Side-chain variants of a minibinder against a bacterial sulfurtransferase

The target is a bacterial sulfurtransferase with the sequence: MSYVINGVEKEADDYGYLLEPDYSEEAVQAIAAADNIQLTDDHMKVINFLREKFKEDGHTPNLRNLIKGLQDEGDMPHADSALLFELFPDGGAAKQGCRVAGLPQPKGKGGY

The starting minibinder, of 80 residues, has the sequence: HILTEEEKKEIEKAKLMKRVITLIEDIRDIINGVINRGEKNGATTPEEKVKYFTKDDLEAIELNLDEIEKAIAEIEELSQ

Predicted structure:
Amino acid sequence: MSYVINGVEKEADDYGYLLEPDYSEEAVQAIAAADNIQLTDDHMKVINFLREKFKEDGHTPNLRNLIKGLQDEGDMPHADSALLFELFPDGGAAKQGCRVAGLPQPKGKGGY
Amino acid sequence: HILTEEEKKEIEKAKLMKRVITLIEDIRDIINGVINRGEKNGATTPEEKVKYFTKDDLEAIELNLDEIEKAIAEIEELSQ
């Protein structure tokens, strides 16, 4: 499947993850619209944290480590599972958050 | 357009059930990750594969189980 991002067709897998990371704001807006998400400041905090983690080591955290990272580094001291599922209801923040962030499918410690 | 209290409860229960399903799928992904790491390193039996189970895997599964229990408790409360 694909998205049109800033006038360019970007290829995605069958689950909606971009095959290559796209750190643009246009990617976030296009994918959030496809997922029926109205972006808020809290959404952007999660998205930016996931983008930073992917830039650092090519991986993104699972739910447990995402909560801890957002509390410690991501300017969300009240982050918890309920908030993150409210923000990203279609797969949770660790998965849907990566999709909306324009990142490839998560390959955490469970995958490689 | 205007939702009754009963309709609001049913919508909230549906959201919580979707959350439970996602949390279960996440646990399956964690377990499949253990199996895949074992297979990539030549493990062919469950005894060999279990060696690739980590503390982080355990803690992630425990968090997901706790969140499932909380969500189920909320569903039960809304059903009273």

All structures and effects on binding are computed rather than measured, and rest on how a structure prediction model judges the interface.

G33N+A60T decreases predicted affinity relative to the starting design, which is the first template. There, binder G33 in helix 1 lies at the edge of target G110, and binder A60 in helix 3 grazes target N62 and R64. Both changes enlarge a small residue close to the target, so crowding is a possible cause. The variant has no reliable bound structure in which to check this, and the template is kept.

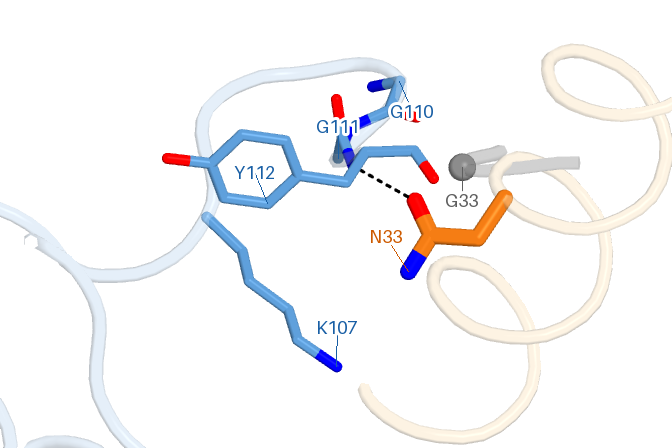
Binder G33N beside target K107, G110, G111 and Y112, with the old side chain in gray, the new one in orange and target residues in blue. In every panel, a dashed line is a polar contact in that particular model; the discussion ignores those that don't recur across predictions.

With L23F+D56N, predicted affinity also decreases. In the template, binder L23 rests against target F85, and binder D56 forms a salt bridge with target R64. Phenylalanine may be too bulky for the leucine's place, and asparagine lacks the charge that pairs with arginine. The model cannot place this variant with confidence, and neither change is retained.

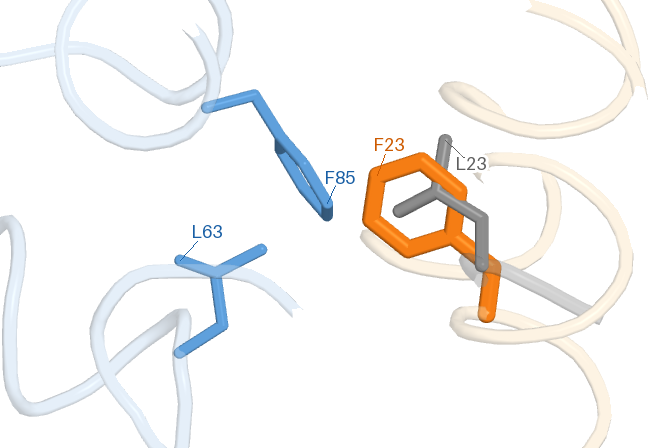
Binder L23F with target L63 and F85.

G33D+A60Q lowers predicted affinity and leaves the binding mode uncertain. An acid replaces the binder glycine next to target G110, and a long amide replaces the alanine near target N62 and R64. Two different pairs of larger residues have now fared poorly here, which suggests that at least one of the sites has little spare room.

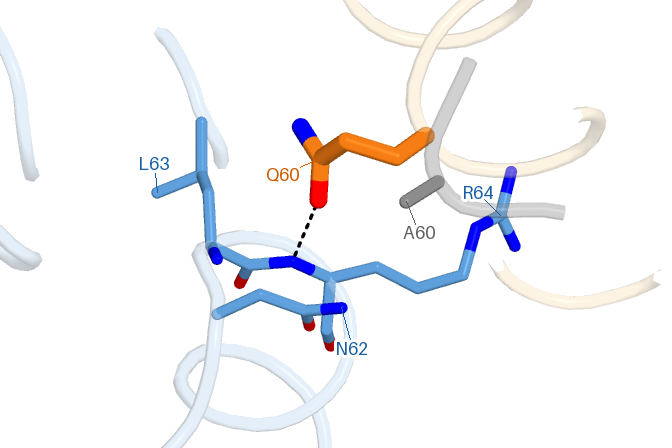
Binder A60Q near target N62, L63 and R64.

For T22F+E67S, predicted affinity is essentially unchanged. Binder T22 lies against target G91, whereas F22 also reaches target F85 and D90. Binder S67 makes a hydrogen bond to target S81 in place of the glutamate's packing. The binder shifts, so that its R19 gains a salt bridge to target E86, but its E12 approaches that same acid and its D26 loses a salt bridge to target K95. These gains and losses may cancel, and the template stays as it is.

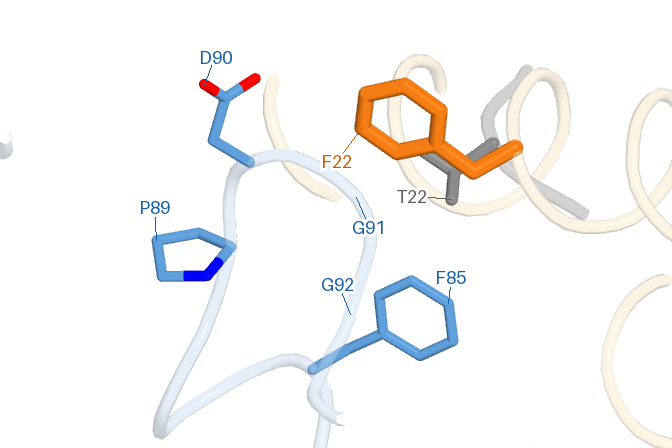
Binder T22F with target F85 and the loop from P89 to G92.

Predicted affinity decreases sharply with R19Y+L23T. Binder R19 and L23 both lean on target F85 in the template, so the variant disturbs two partners of one aromatic ring. Threonine offers less nonpolar surface than leucine, and a rigid tyrosine may fit less readily than a flexible arginine. No dependable complex emerges to show which matters more.

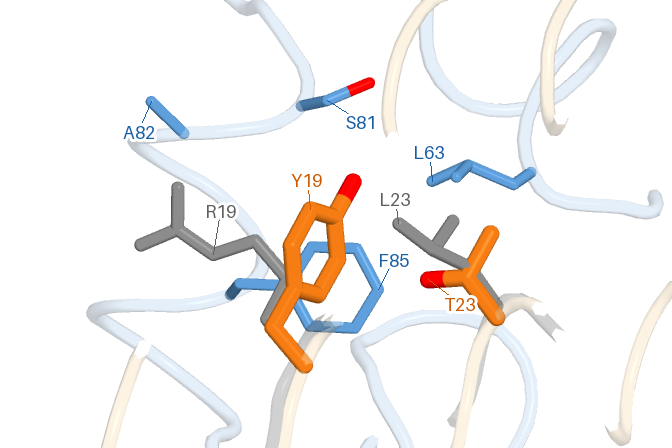
Binder R19Y+L23T laid onto the template's pose, with target L63, S81, A82 and F85.

K18M+E59H likewise causes a large decrease in predicted affinity. The template pairs binder K18 with target D90, while binder E59 lies along target R64 and forms a salt bridge with it. Methionine is uncharged and histidine mostly neutral, so neither can preserve its ion pair. Lost charge complementarity on both helices may be why the model finds no convincing placement.

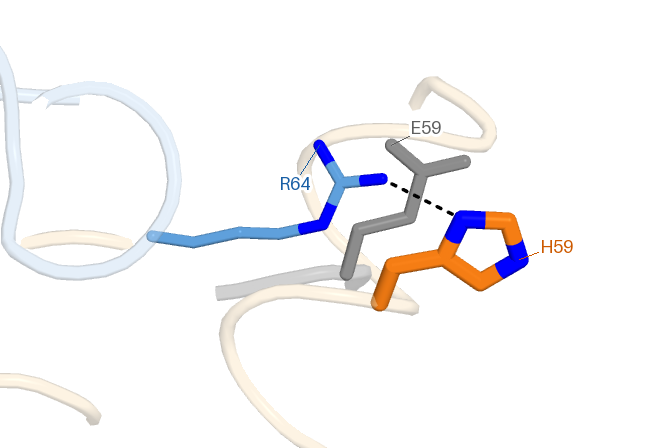
Binder E59H next to target R64.

D26A+N64Q decreases predicted affinity steeply. Binder D26 forms a salt bridge with target K95 in the template, whereas binder N64 only brushes target L63. Alanine gives up the ion pair and offers little surface in return, a plausible cost. However, the bound arrangement is unresolved, and an effect of the longer amide at binder position 64 cannot be excluded.

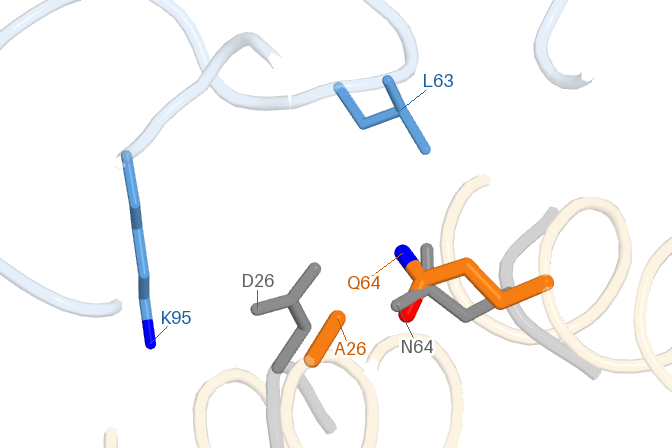
Binder D26A+N64Q with target L63 and K95.

With L63F+E67S, predicted affinity increases greatly. Binder L63 contacts target L63 and R64, and the phenylalanine keeps these partners while extending to target I67 and S81. The shortened binder S67 now only skims target S81. Elsewhere, binder R19 meets target A82, binder D29 meets target K109, and binder D56 trades its salt bridge with target R64 for a hydrogen bond to target N65. The ring plausibly covers this largely nonpolar patch more fully, although the variant does not separate the two changes. It becomes the template.

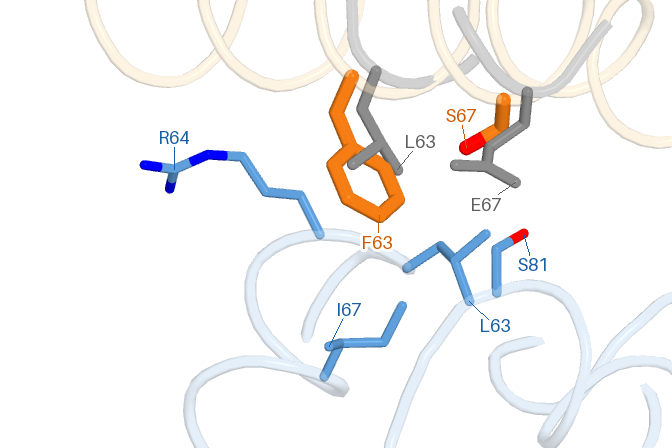
Binder L63F+E67S with target L63, R64, I67 and S81.

D26N+D29N produces a large decrease in predicted affinity. Both binder aspartates form salt bridges with target K95 in the template, and D29 also touches target K109. Asparagine keeps nearly the same shape without the charge, yet the variant has no trustworthy bound structure. This suggests that small polar side chains here depend on negative charge to engage the lysine.

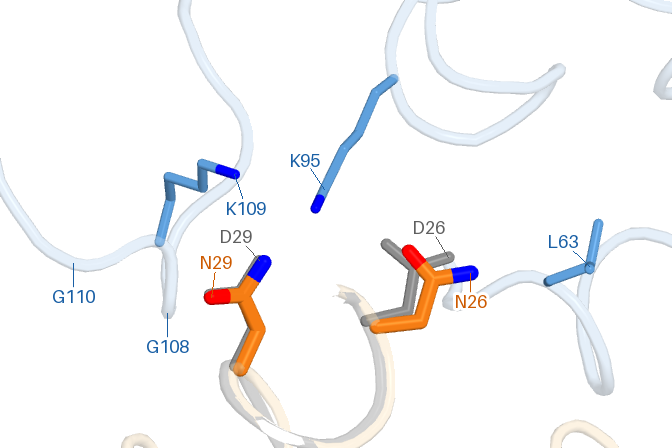
Binder D26N+D29N laid onto the template's pose, with target L63, K95, G108, K109 and G110.

Predicted affinity increases with N36E+S67E. The restored glutamate at binder position 67 both lies against target S81 and makes a hydrogen bond to it, where serine made only marginal contact. Binder position 36 has no persistent partner before or after, and binder D29 loses its contact with target K109. Better reach to target S81 is the visible explanation, though the added negative charge could also act at a distance. Both changes pass into the template.

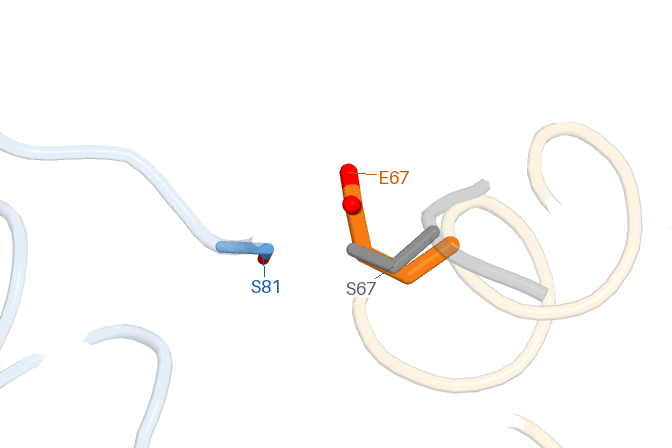
Binder S67E beside target S81.

K18V+D29W decreases predicted affinity. Binder K18 had packing and a salt bridge with target D90, whereas valine scarcely reaches target P89. Binder W29 spreads over target K95, K109, G110 and Y112, but forfeits the aspartate's salt bridge to K95. The added surface apparently does not make up for the lost charge pairs, and the template is kept.

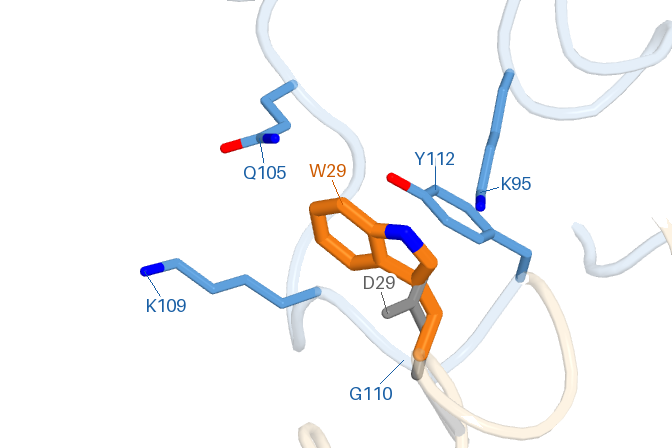
Binder D29W among target K95, Q105, K109, G110 and Y112.

For D26P+R37K, predicted affinity again decreases. Binder D26 pairs with target K95 and binder R37 rests on target K109 in the template, but neither replacement holds a stable contact. Binder E25 takes up a salt bridge with target K95, while binder D56 loses a hydrogen bond to target N62. Beyond these losses, proline may strain helix 1, because it cannot donate a backbone hydrogen bond.

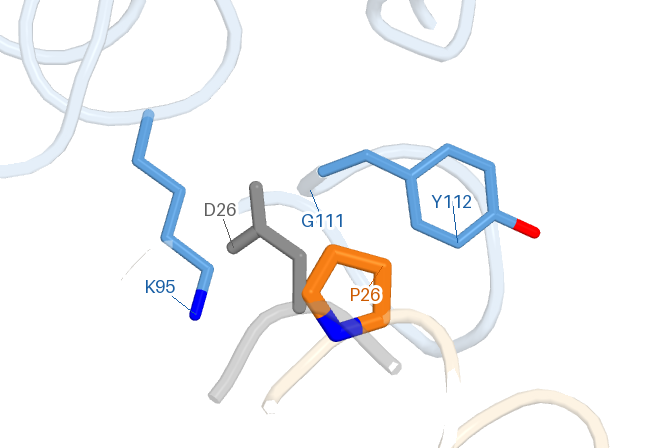
Binder D26P with target K95, G111 and Y112.

T22Y+F63L leaves predicted affinity about level. At binder position 22, tyrosine keeps target F85 and exchanges target G91 for A94 and K95, while leucine at binder position 63 no longer reaches target I67. The binder repositions, and its E25 replaces its D26 and D29 as the salt-bridge partner of target K95. Binder D26 moves to target N62 and the backbone of target L63, and binder R19 leaves target A82. The new contacts may offset the loss of the phenylalanine, but the variant is not carried forward.

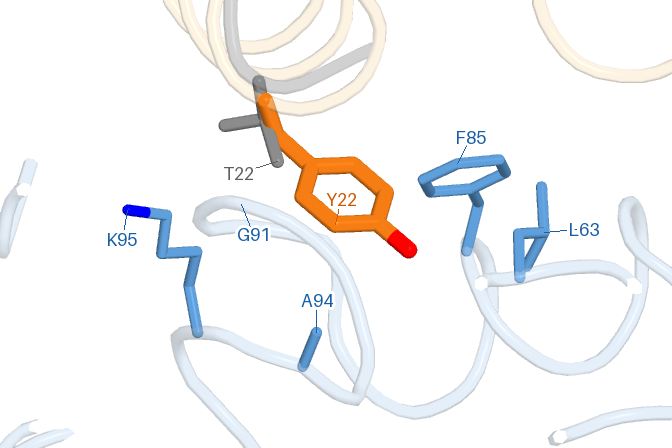
Binder T22Y, with the template binder laid onto the new pose, near target L63, F85, G91, A94 and K95.

I30K+F63S strongly decreases predicted affinity. Binder F63 covers target L63, R64 and I67 in the template, a surface that a small polar serine is unlikely to span. Binder I30 lightly touches target Y112, and lysine there would bring positive charge toward a lysine-rich region of the target. Either could contribute, and the model settles on no clear complex.

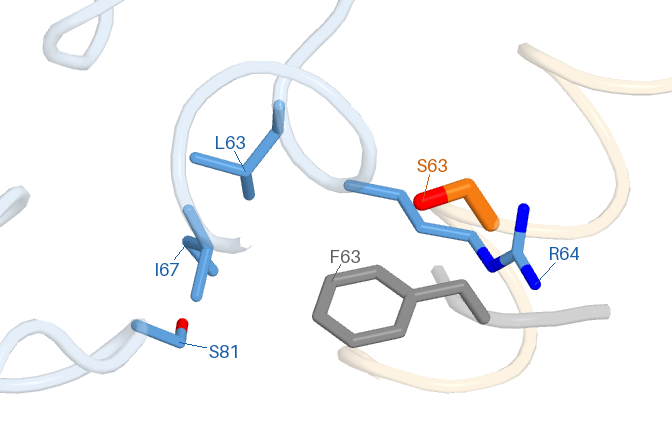
Binder F63S facing target L63, R64, I67 and S81.

With R19L+E67D, predicted affinity decreases. Binder L19 keeps the arginine's contacts with target A82 and F85, and binder D67 keeps the hydrogen bond to target S81 but loses the packing. Binder K18 gives up its salt bridge with target D90 and gains contact with target F85, which binder L23 no longer touches. The cost may therefore lie partly in the shorter acid and partly in rearranged neighbours.

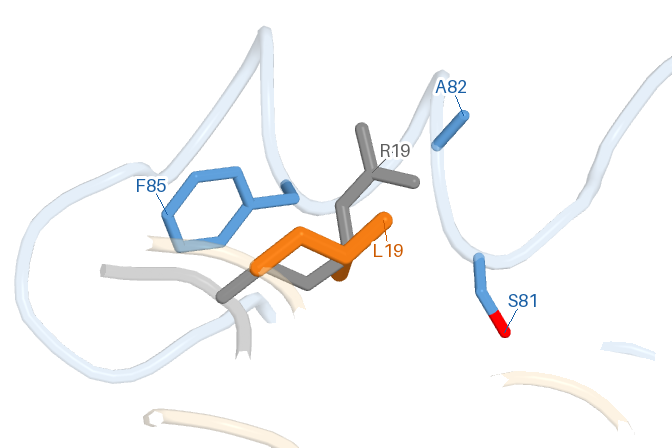
Binder R19L with target S81, A82 and F85.

T54E+F63N brings a large decrease in predicted affinity. Binder T54 sits in a loop and only just reaches target K109, whereas binder F63 lies against target L63, R64 and I67. The variant cannot be positioned reliably. Its resemblance to the variant containing F63S suggests that a small polar residue suits this patch poorly, although neither substitution is tested alone.

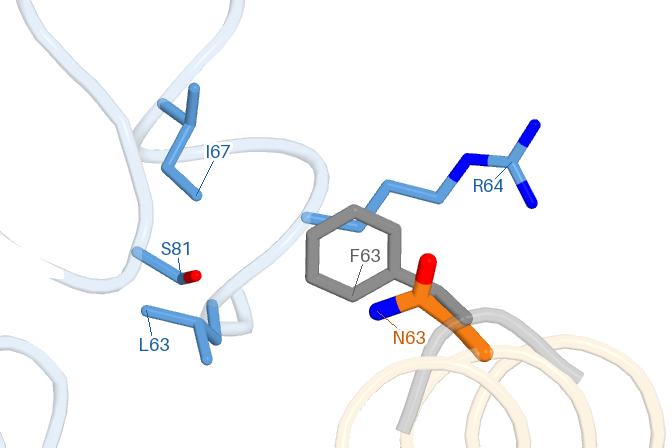
Binder F63N facing target L63, R64, I67 and S81.

D26Y+T54E increases predicted affinity. In place of the aspartate's salt bridge to target K95, binder Y26 nestles against target L63, A94, K95 and Y112 and forms a hydrogen bond with the backbone of target G91. Binder K18 gains a hydrogen bond to the backbone of target P89, while binder E54 stays at the fringe of target K109. Unlike alanine, asparagine or proline, tyrosine may repay the lost charge with a broad ring and a hydroxyl group, though a contribution from E54 remains possible. This variant becomes the template.

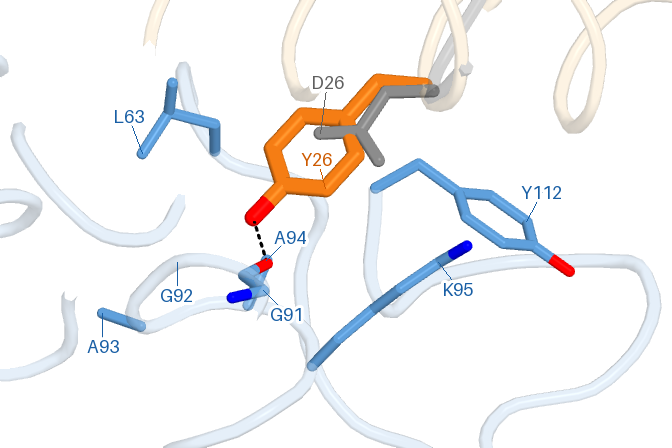
Binder D26Y with target L63, Y112 and the loop from G91 to K95.

Predicted affinity decreases sharply with D29W+F63L. Binder D29 pairs with target K95 and touches target Y112 in the template, but the binder shifts and W29 lies against target F85, D90 and G91 instead. Binder L63 keeps target R64 and I67 but loses target L63, and binder K18 loses its hydrogen bond to target P89. A missing ion pair and a smaller nonpolar side chain may together unsettle the arrangement. The template is retained.

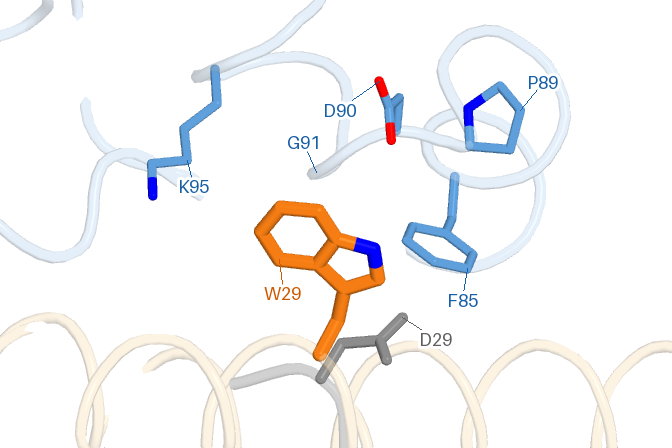
Binder D29W, with the template binder laid onto the new pose, near target F85, P89, D90, G91 and K95.

The best design overall carries D26Y+N36E+T54E+L63F, with a confidently modelled interface and far higher predicted affinity than the start. Its sequence is: HILTEEEKKEIEKAKLMKRVITLIEYIRDIINGVIERGEKNGATTPEEKVKYFEKDDLEAIEFNLDEIEKAIAEIEELSQ

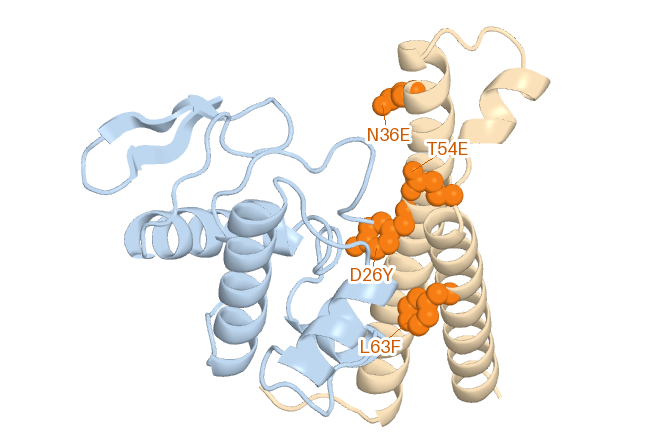
The whole final complex, with the target in pale blue, the binder in pale orange and side chains that differ from the start as orange spheres.

The predictions favor a binder that combines aromatic packing with complementary charges, although the paired changes make each single-position preference an inference. On helix 3, they favor phenylalanine at binder position 63, against target L63, R64 and I67. Around it, binder E59 pairs with target R64, binder D56 forms hydrogen bonds with target N62 and N65, and binder E67 is long enough both to lie against target S81 and to form a hydrogen bond with it. On helix 1, they favor tyrosine at binder position 26, among target L63, A94, K95 and Y112. Binder R19, T22 and L23 supply nonpolar surface around target F85, and binder I30 meets target Y112. Lysines at binder positions 15 and 18 match target E86 and D90, and an acid at binder position 29 matches target K95.

The predictions disfavor small polar residues at binder position 63, and a return to leucine there holds level only alongside T22Y, in a shifted pose. They also weigh against proline at binder position 26, tryptophan at 29, and enlarging binder G33 and A60 together. Salt bridges appear worth keeping unless the replacement supplies well-fitted contacts of its own, since extra bulk does not consistently increase predicted affinity.